Q: What surface of the target is this nanobody meant to cover?

A: A patch of strands and loops on a ferredoxin from Alcaligenaceae, where hydrophobic side chains lie among charged ones. Every structure here is computed rather than measured, as is any gain, loss or lack of change.

Q: Here are the sequences, numbered sequentially, not by an antibody scheme.

Target: MQQKRWVEACGTQDVAESAIVERKVDGHEVVLMRQGDRFYAAQAVCPHMDERLCDGLLKKNRLICTKHLWQWDIESGQALGAAEKPLMMYPTRVEGSLVYVGLEPENS

Starting nanobody: QLQLVESGGGLVQAGGSLRLSCTASGSVSVQGWFRQGPGKEREFVAVISVSDGETYYVDSVKGRFTISRDNAKNTLYLQMNSLKSEDTAVYYCAAFSRRPPSTLYWGKGTRVTVSS

Modelled complex:
């Protein structure tokens, strides 16, 4: 059975509390986010327009694109407020001091 | 069409305070402030979500600016304290209408000049 492919994205200390950090993970542009002990990964570009979400704000598990004020819950990617499209989330795993992002298997 | 009218801008000395207001013509769900300094792109300042009152600020204004709303008057405020010359800009009110389409409406802006 194929499972998600876990790819190293960054070290745990590369993402400060409530920070939004952009990485390219095996060709995917993602943002890594931290809220307490939990790490989250999502698409790097706002689904509304070509804005980088690393320039956004993160508070209380809510990500805000600061160009047009679309908001999402980062646990689920659910659209909040006036946002009309969900945010694509990637699963994360922390092992030791490293953060991994779960990607689809390469043989699509 | 949602209309947004800002007021309260002016000339103020560094270290001073100013309060901006923005009245909306209709029901809004998310409302905020942006600013555009001379020769710069428009940048986010602060936002408030009407449904739960959550607020968010750009780092450069945290602890100095406070966004708030008077829901009964449908009016957004920005209390600006400890003003710096880098805060000089045209400040724009922005909002989403509670009705579609999901587009951001803008006011005409109010000018804030902070002199040293």
């Amino acid at each position: 059975m194929q499972q998600k492919r876990w790819v190293e994205a960054c070290g745990t200390q590369d993402v400060a509390e409530s920070a939004i950090v952009e990485r390219k993970v095996d060709g995917h542009e993602v943002v890594l986010m931290r809220q307490g002990d939990r790490f989250y990964a999502a698409q790097a570009v706002c689904p509304h327009m070509d804005e980088r979400l690393c320039d956004g704000l993160l508070k209380k598990n809510r990500l805000i694109c600061t160009k047009h004020l679309w908001q999402w819950d980062i646990e689920s990617g659910q659209a909040l407020g006036a946002a009309e499209k969900p945010l694509m989330m990637y699963p994360t795993r922390v092992e030791g001091s490293l953060v991994y992002v779960g990607l689809e298997p390469e043989n699509s | 069409q949602l209309q947004l009218v800002e007021s309260g801008g002016g000339l103020v000395q560094a270290g001073g305070s100013l309060r901006l207001s923005c009245t909306a013509s209709g029901s809004v769900s998310v409302q905020g402030w942006f600013r555009q300094g001379p020769g710069k792109e428009r940048e986010f300042v602060a936002v408030i979500s009407v449904s739960d009152g959550e607020t968010y600020y750009v780092d450069s204004v945290k602890g100095r600016f406070t966004i708030s709303r008077d829901n009964a008057k449908n009016t957004l405020y920005l209390q600006m304290n400890s003003l710096k010359s880098e805060d000089t800009a045209v400040y724009y009110c922005a909002a989403f209408s509670r009705r579609p389409p999901s587009t951001l409406y803008w006011g005409k802006g109010t000018r804030v000049t902070v002199s040293s």

Each step alters the template, the best binder so far. What does V47W do, just before CDR2?

A: V47 has no assignable contacts, because the starting nanobody cannot be placed reliably on the target. The substitution is disfavored by the calculation. Placement stays uncertain with tryptophan, so no contact explains the result, and valine remains.

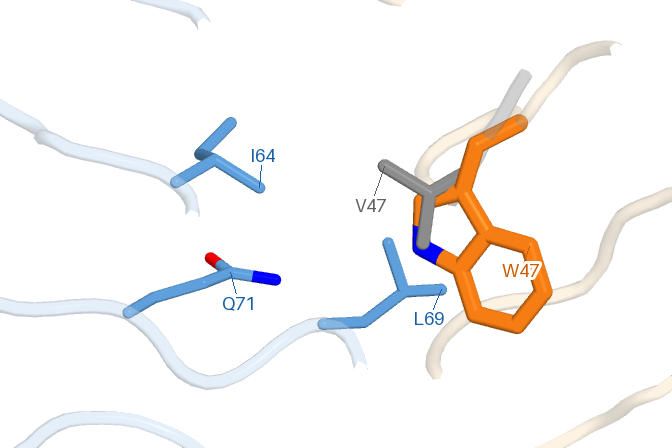
V47W near target I64, L69 and Q71, with the old side chain gray, the new one orange and target residues blue. Each close-up shows one of several predicted models, with close polar atoms joined by dashes; the text counts only contacts that most of the models share.

Q: And Y56F, at the far end of CDR2?

A: Y56 likewise has no dependable partners. The calculation strongly favors this substitution, and it enters the template. The binder now has a defined position, with F56 against target L57, K59, R62 and I64. Leucine, isoleucine and the hydrocarbon stems of the basic residues probably suit a ring with no hydroxyl to bury.

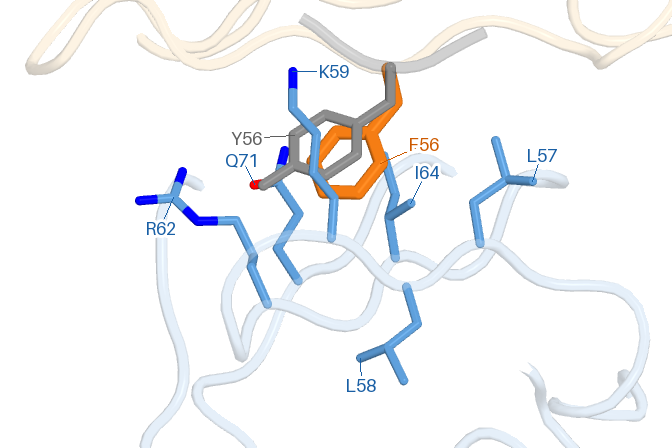
Y56F with target L57, K59, R62 and I64.

Q: What about L104K, in CDR3?

A: L104 rests against target H68. Lysine is strongly disfavored, and the binder no longer settles into a reliable position. A charge may be poorly tolerated where leucine covers the histidine ring, so L104 stays.

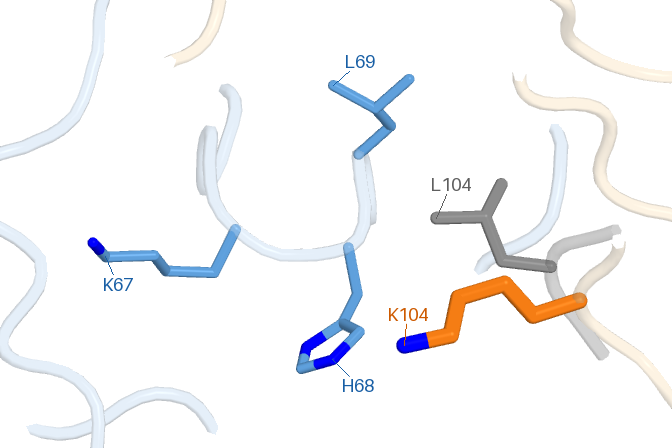
L104K with target K67, H68 and L69.

Q: How does D52E fare, in CDR2?

A: D52 forms a salt bridge with target R62. The longer acid is disfavored and is not kept. E52 makes the same bridge, so the contacts leave this unexplained, though a more flexible side chain may cost more to hold still.

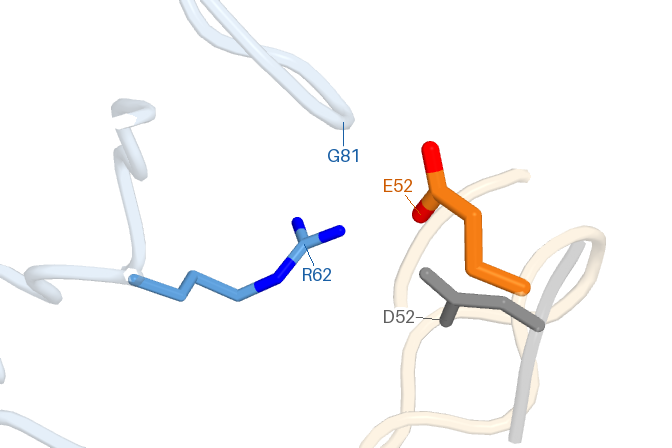
D52E with target R62 and G81.

Q: What happens with E54D/S102M?

A: E54, in CDR2, lies against target R62, and S102, in CDR3, against target E84. The pair is strongly disfavored by the calculation. No reliable arrangement remains, and this step alone cannot apportion the blame. The template is unchanged.

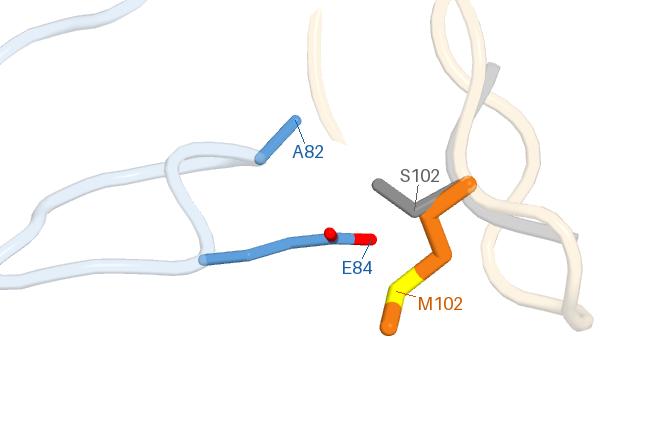
S102M, from E54D/S102M, with target A82 and E84.

Q: And S102M alone?

A: Replacing the serine beside target E84 is disfavored, though less than the pair. M102 touches target A82 instead. Binder E54 gains salt bridges to target K59 and K60, but binder V30 leaves target L69 and G81, and binder S49 loses its hydrogen bond to target Q71. The added bulk seems to shift the whole interface.

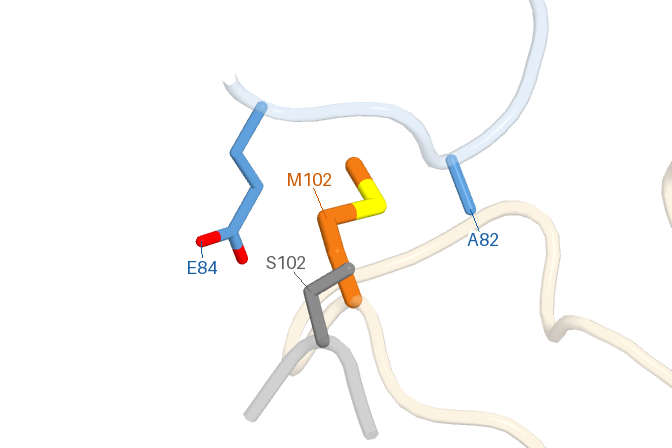
S102M with target A82 and E84.

Q: And E54D alone?

A: E54 leans on target R62, and shortening it is also disfavored. D54 makes a salt bridge with that arginine, while the hydrogen bond from binder S49 to target Q71 disappears. The shorter acid may reach its partner at the expense of the fit nearby. Each half of the pair thus carries its own cost, and neither is kept.

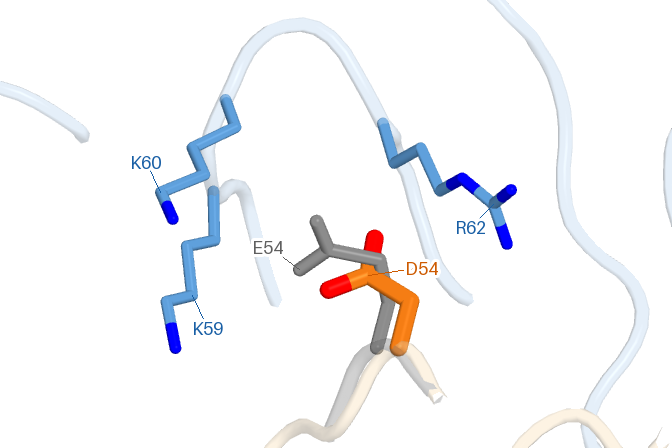
E54D with target K59, K60 and R62.

Q: What does E54I/F96R do?

A: E54 contacts target R62, while F96, in CDR3, lies against target H68, W70 and A82. This combination is favored by the calculation and becomes the template. I54 touches target K60 and R62. R96 stays against target W70 and hydrogen-bonds to the backbone of target H68. Binder P100 also reaches target A83, while binder V30 leaves target G81. Both the packing and the hydrogen bond plausibly help, but neither substitution can be credited alone.

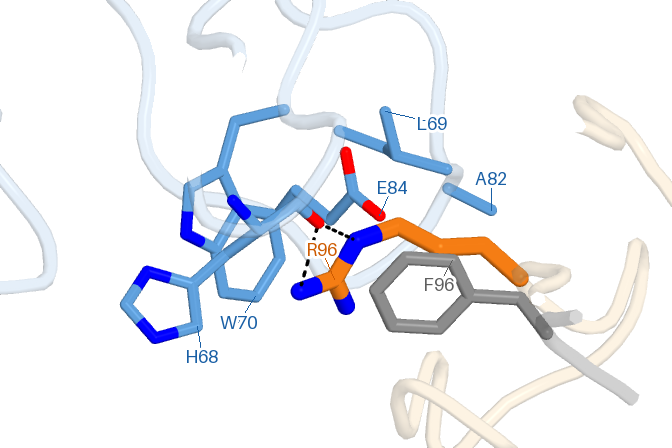
F96R, from E54I/F96R, with target H68, W70, A82 and E84.

Q: How about R96H/P100L, both in CDR3?

A: R96 engages the target's H68 backbone and W70, and P100 touches target A83. The calculation disfavors the pair. H96 keeps arginine's partners and adds target A82, but L100 finds no lasting contact. Binder S102 loses a hydrogen bond to target E84, although binder P101 now touches that residue, and binder I54 leaves target K60. Removing proline may reshape the loop, but the effects are not separated.

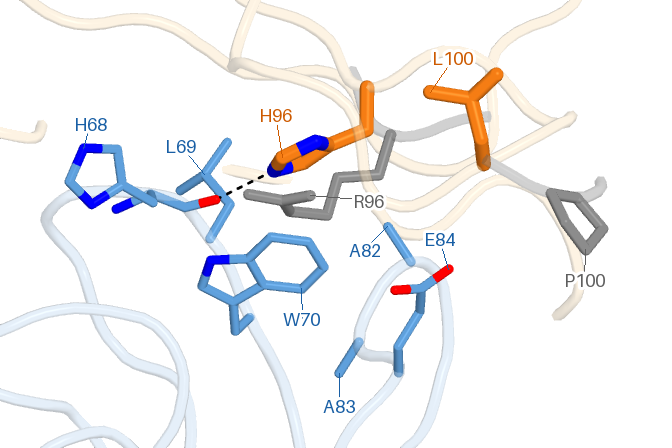
R96H/P100L with target H68, W70, A82, A83 and E84.

Q: What comes of I54Q?

A: I54 lies along target K60 and R62. Glutamine is disfavored. It retains only the R62 contact, and binder S102 loses its hydrogen bond to target E84. A branched, nonpolar side chain probably fits the stems of these basic residues better.

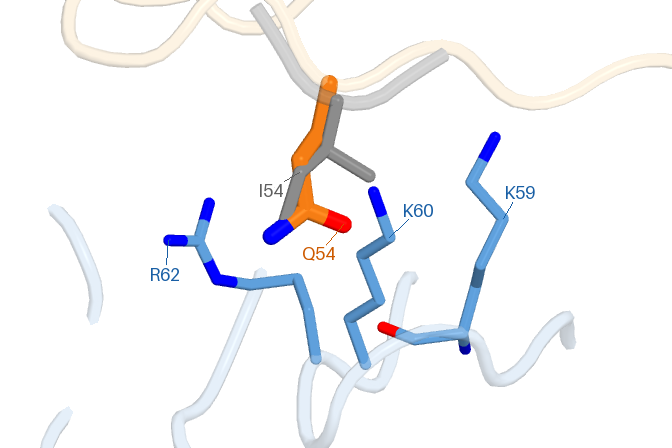
I54Q with target K59, K60 and R62.

Q: And S102K?

A: S102 touches target E84 and hydrogen-bonds to it. Lysine is strongly disfavored by the calculation. Despite the opposite charges, it makes no salt bridge and meets target A82 instead. Binder F34, I54 and P100 lose target K67, R62 and A83, respectively. As with methionine, the site appears to suit a smaller residue.

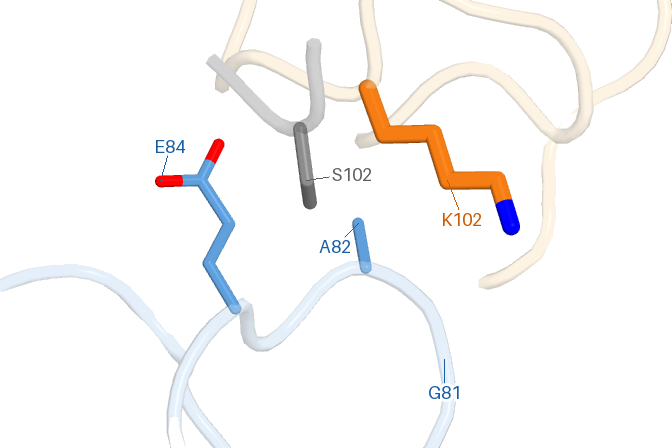
S102K with target G81, A82 and E84.

Q: What does F56Q do?

A: In this template, F56 contacts target L57, L58, K59, R62 and I64. The calculation strongly disfavors the change. Q56 keeps most of those neighbors and hydrogen-bonds to the backbone of target L57, L58 and R62. Those bonds apparently cannot repay losing the ring and stripping water from an amide.

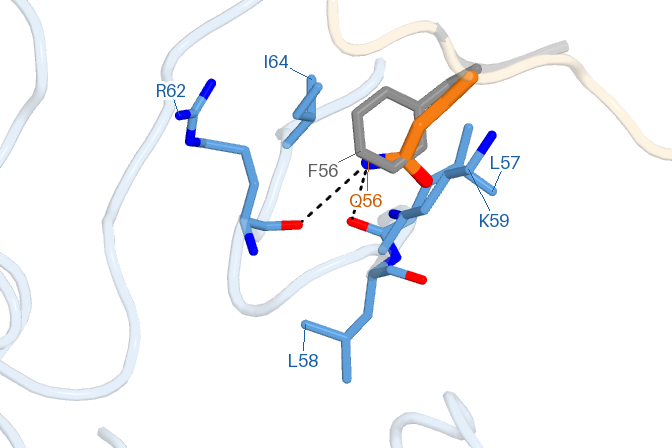
F56Q with target L57, L58, K59, R62 and I64.

Q: How does R96N fare?

A: Arginine spans the target's H68 backbone and W70. Asparagine is disfavored. It touches only target A82 and seems too short to do the same job. Binder S102 gains hydrogen bonds with target A82 and E84, but binder F34 loses target T66 and K67, and binder I54 loses target K60.

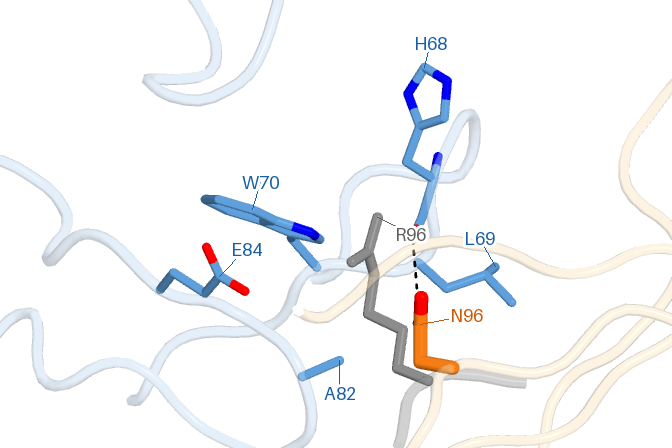
R96N with target H68, W70, A82 and E84.

Q: And R96M?

A: The same contacts with target H68 and W70 are at stake, and methionine is disfavored too. It lies against target W70 and A82, but its side chain cannot donate the hydrogen bond, and binder F34, I54 and P100 each lose contact with a target neighbor. Reach combined with a polar tip probably matters, so R96 stays.

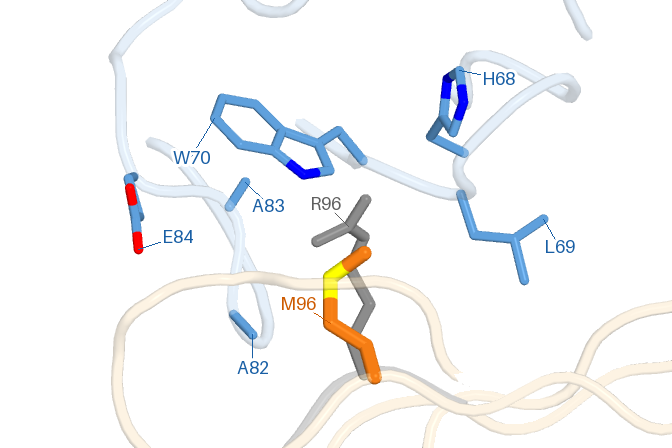
R96M with target H68, W70, A82 and E84.

Q: What about S49Y, in CDR2?

A: S49 hydrogen-bonds to target R62 in this template. Tyrosine is favored by the calculation and is carried forward. Y49 lies against target I64 and Q71 and hydrogen-bonds to the backbone of target L69. The ring likely fills space that serine leaves open, outweighing the packing that binder V47, P100 and S102 lose with target I64, A83 and E84, respectively.

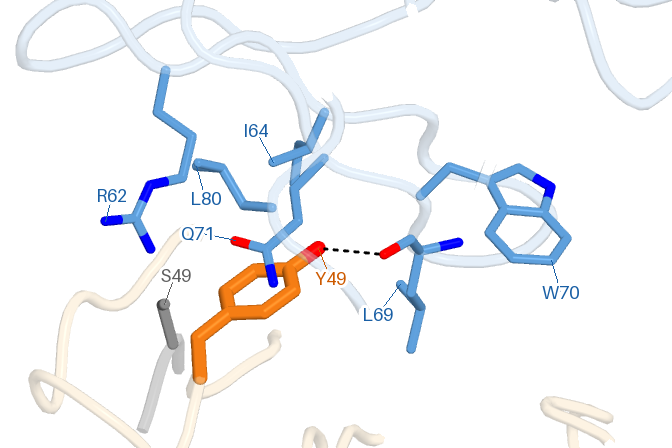
S49Y with target R62, I64, L69 and Q71.

Q: What happens with F56S?

A: F56 still covers target L57, L58, K59, R62 and I64. Serine is strongly disfavored. It only grazes target L57, K59 and I64, and binder I54 loses target R62. Together with the glutamine result, this suggests the patch needs a large nonpolar side chain.

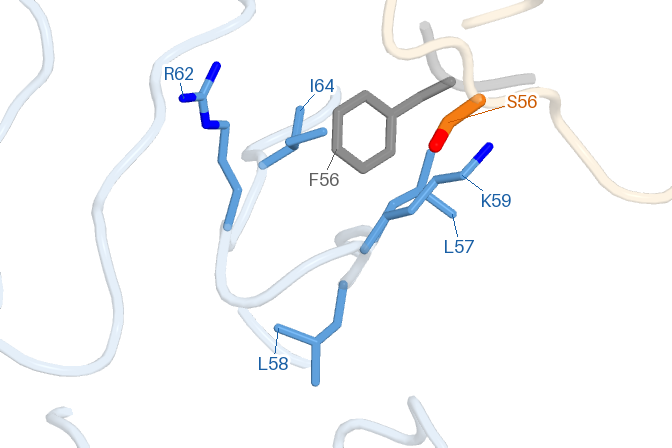
F56S with target L57, L58, K59, R62 and I64.

Q: Which design comes out best overall?

A: The one carrying S49Y/E54I/Y56F/F96R, which is strongly favored over the start and has a confidently predicted interface.

Its sequence: QLQLVESGGGLVQAGGSLRLSCTASGSVSVQGWFRQGPGKEREFVAVIYVSDGITFYVDSVKGRFTISRDNAKNTLYLQMNSLKSEDTAVYYCAARSRRPPSTLYWGKGTRVTVSS

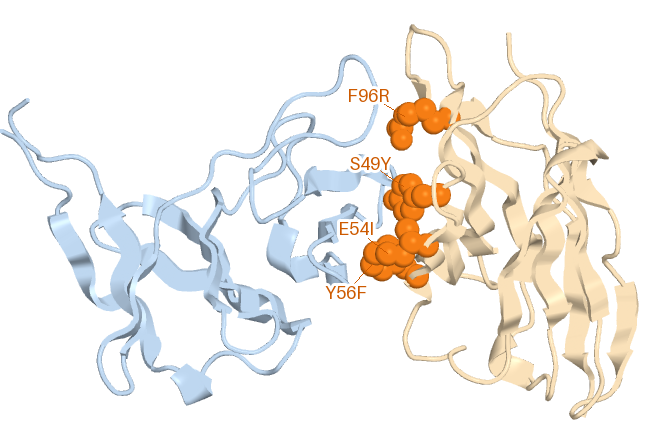
The final complex, with the target pale blue, the binder pale orange and the S49Y/E54I/Y56F/F96R side chains as orange spheres.

Q: What does this target want from a binder?

A: The predictions favor nonpolar cover over its strands. Binder F56 sits on the patch around target L57 and I64, with binder I54 along target K59, K60 and R62, and binder Y49 supplies both a ring and a hydrogen bond. Binder V30, F34, F44 and V47 gather around target L69, and binder L104 covers target H68.

They also favor polar groups of suitable reach: the short acid D52 for target R62, and the long R96, which in the final model meets the target's H68 backbone and W70 and forms a salt bridge with target E84.

They disfavor polar residues at binder position 56, lysine at 104, tryptophan at 47, long side chains at 102, aspartate or glutamine at 54, and asparagine or methionine at 96. A new salt bridge or hydrogen bond does not ensure a predicted gain, especially when packing is lost elsewhere.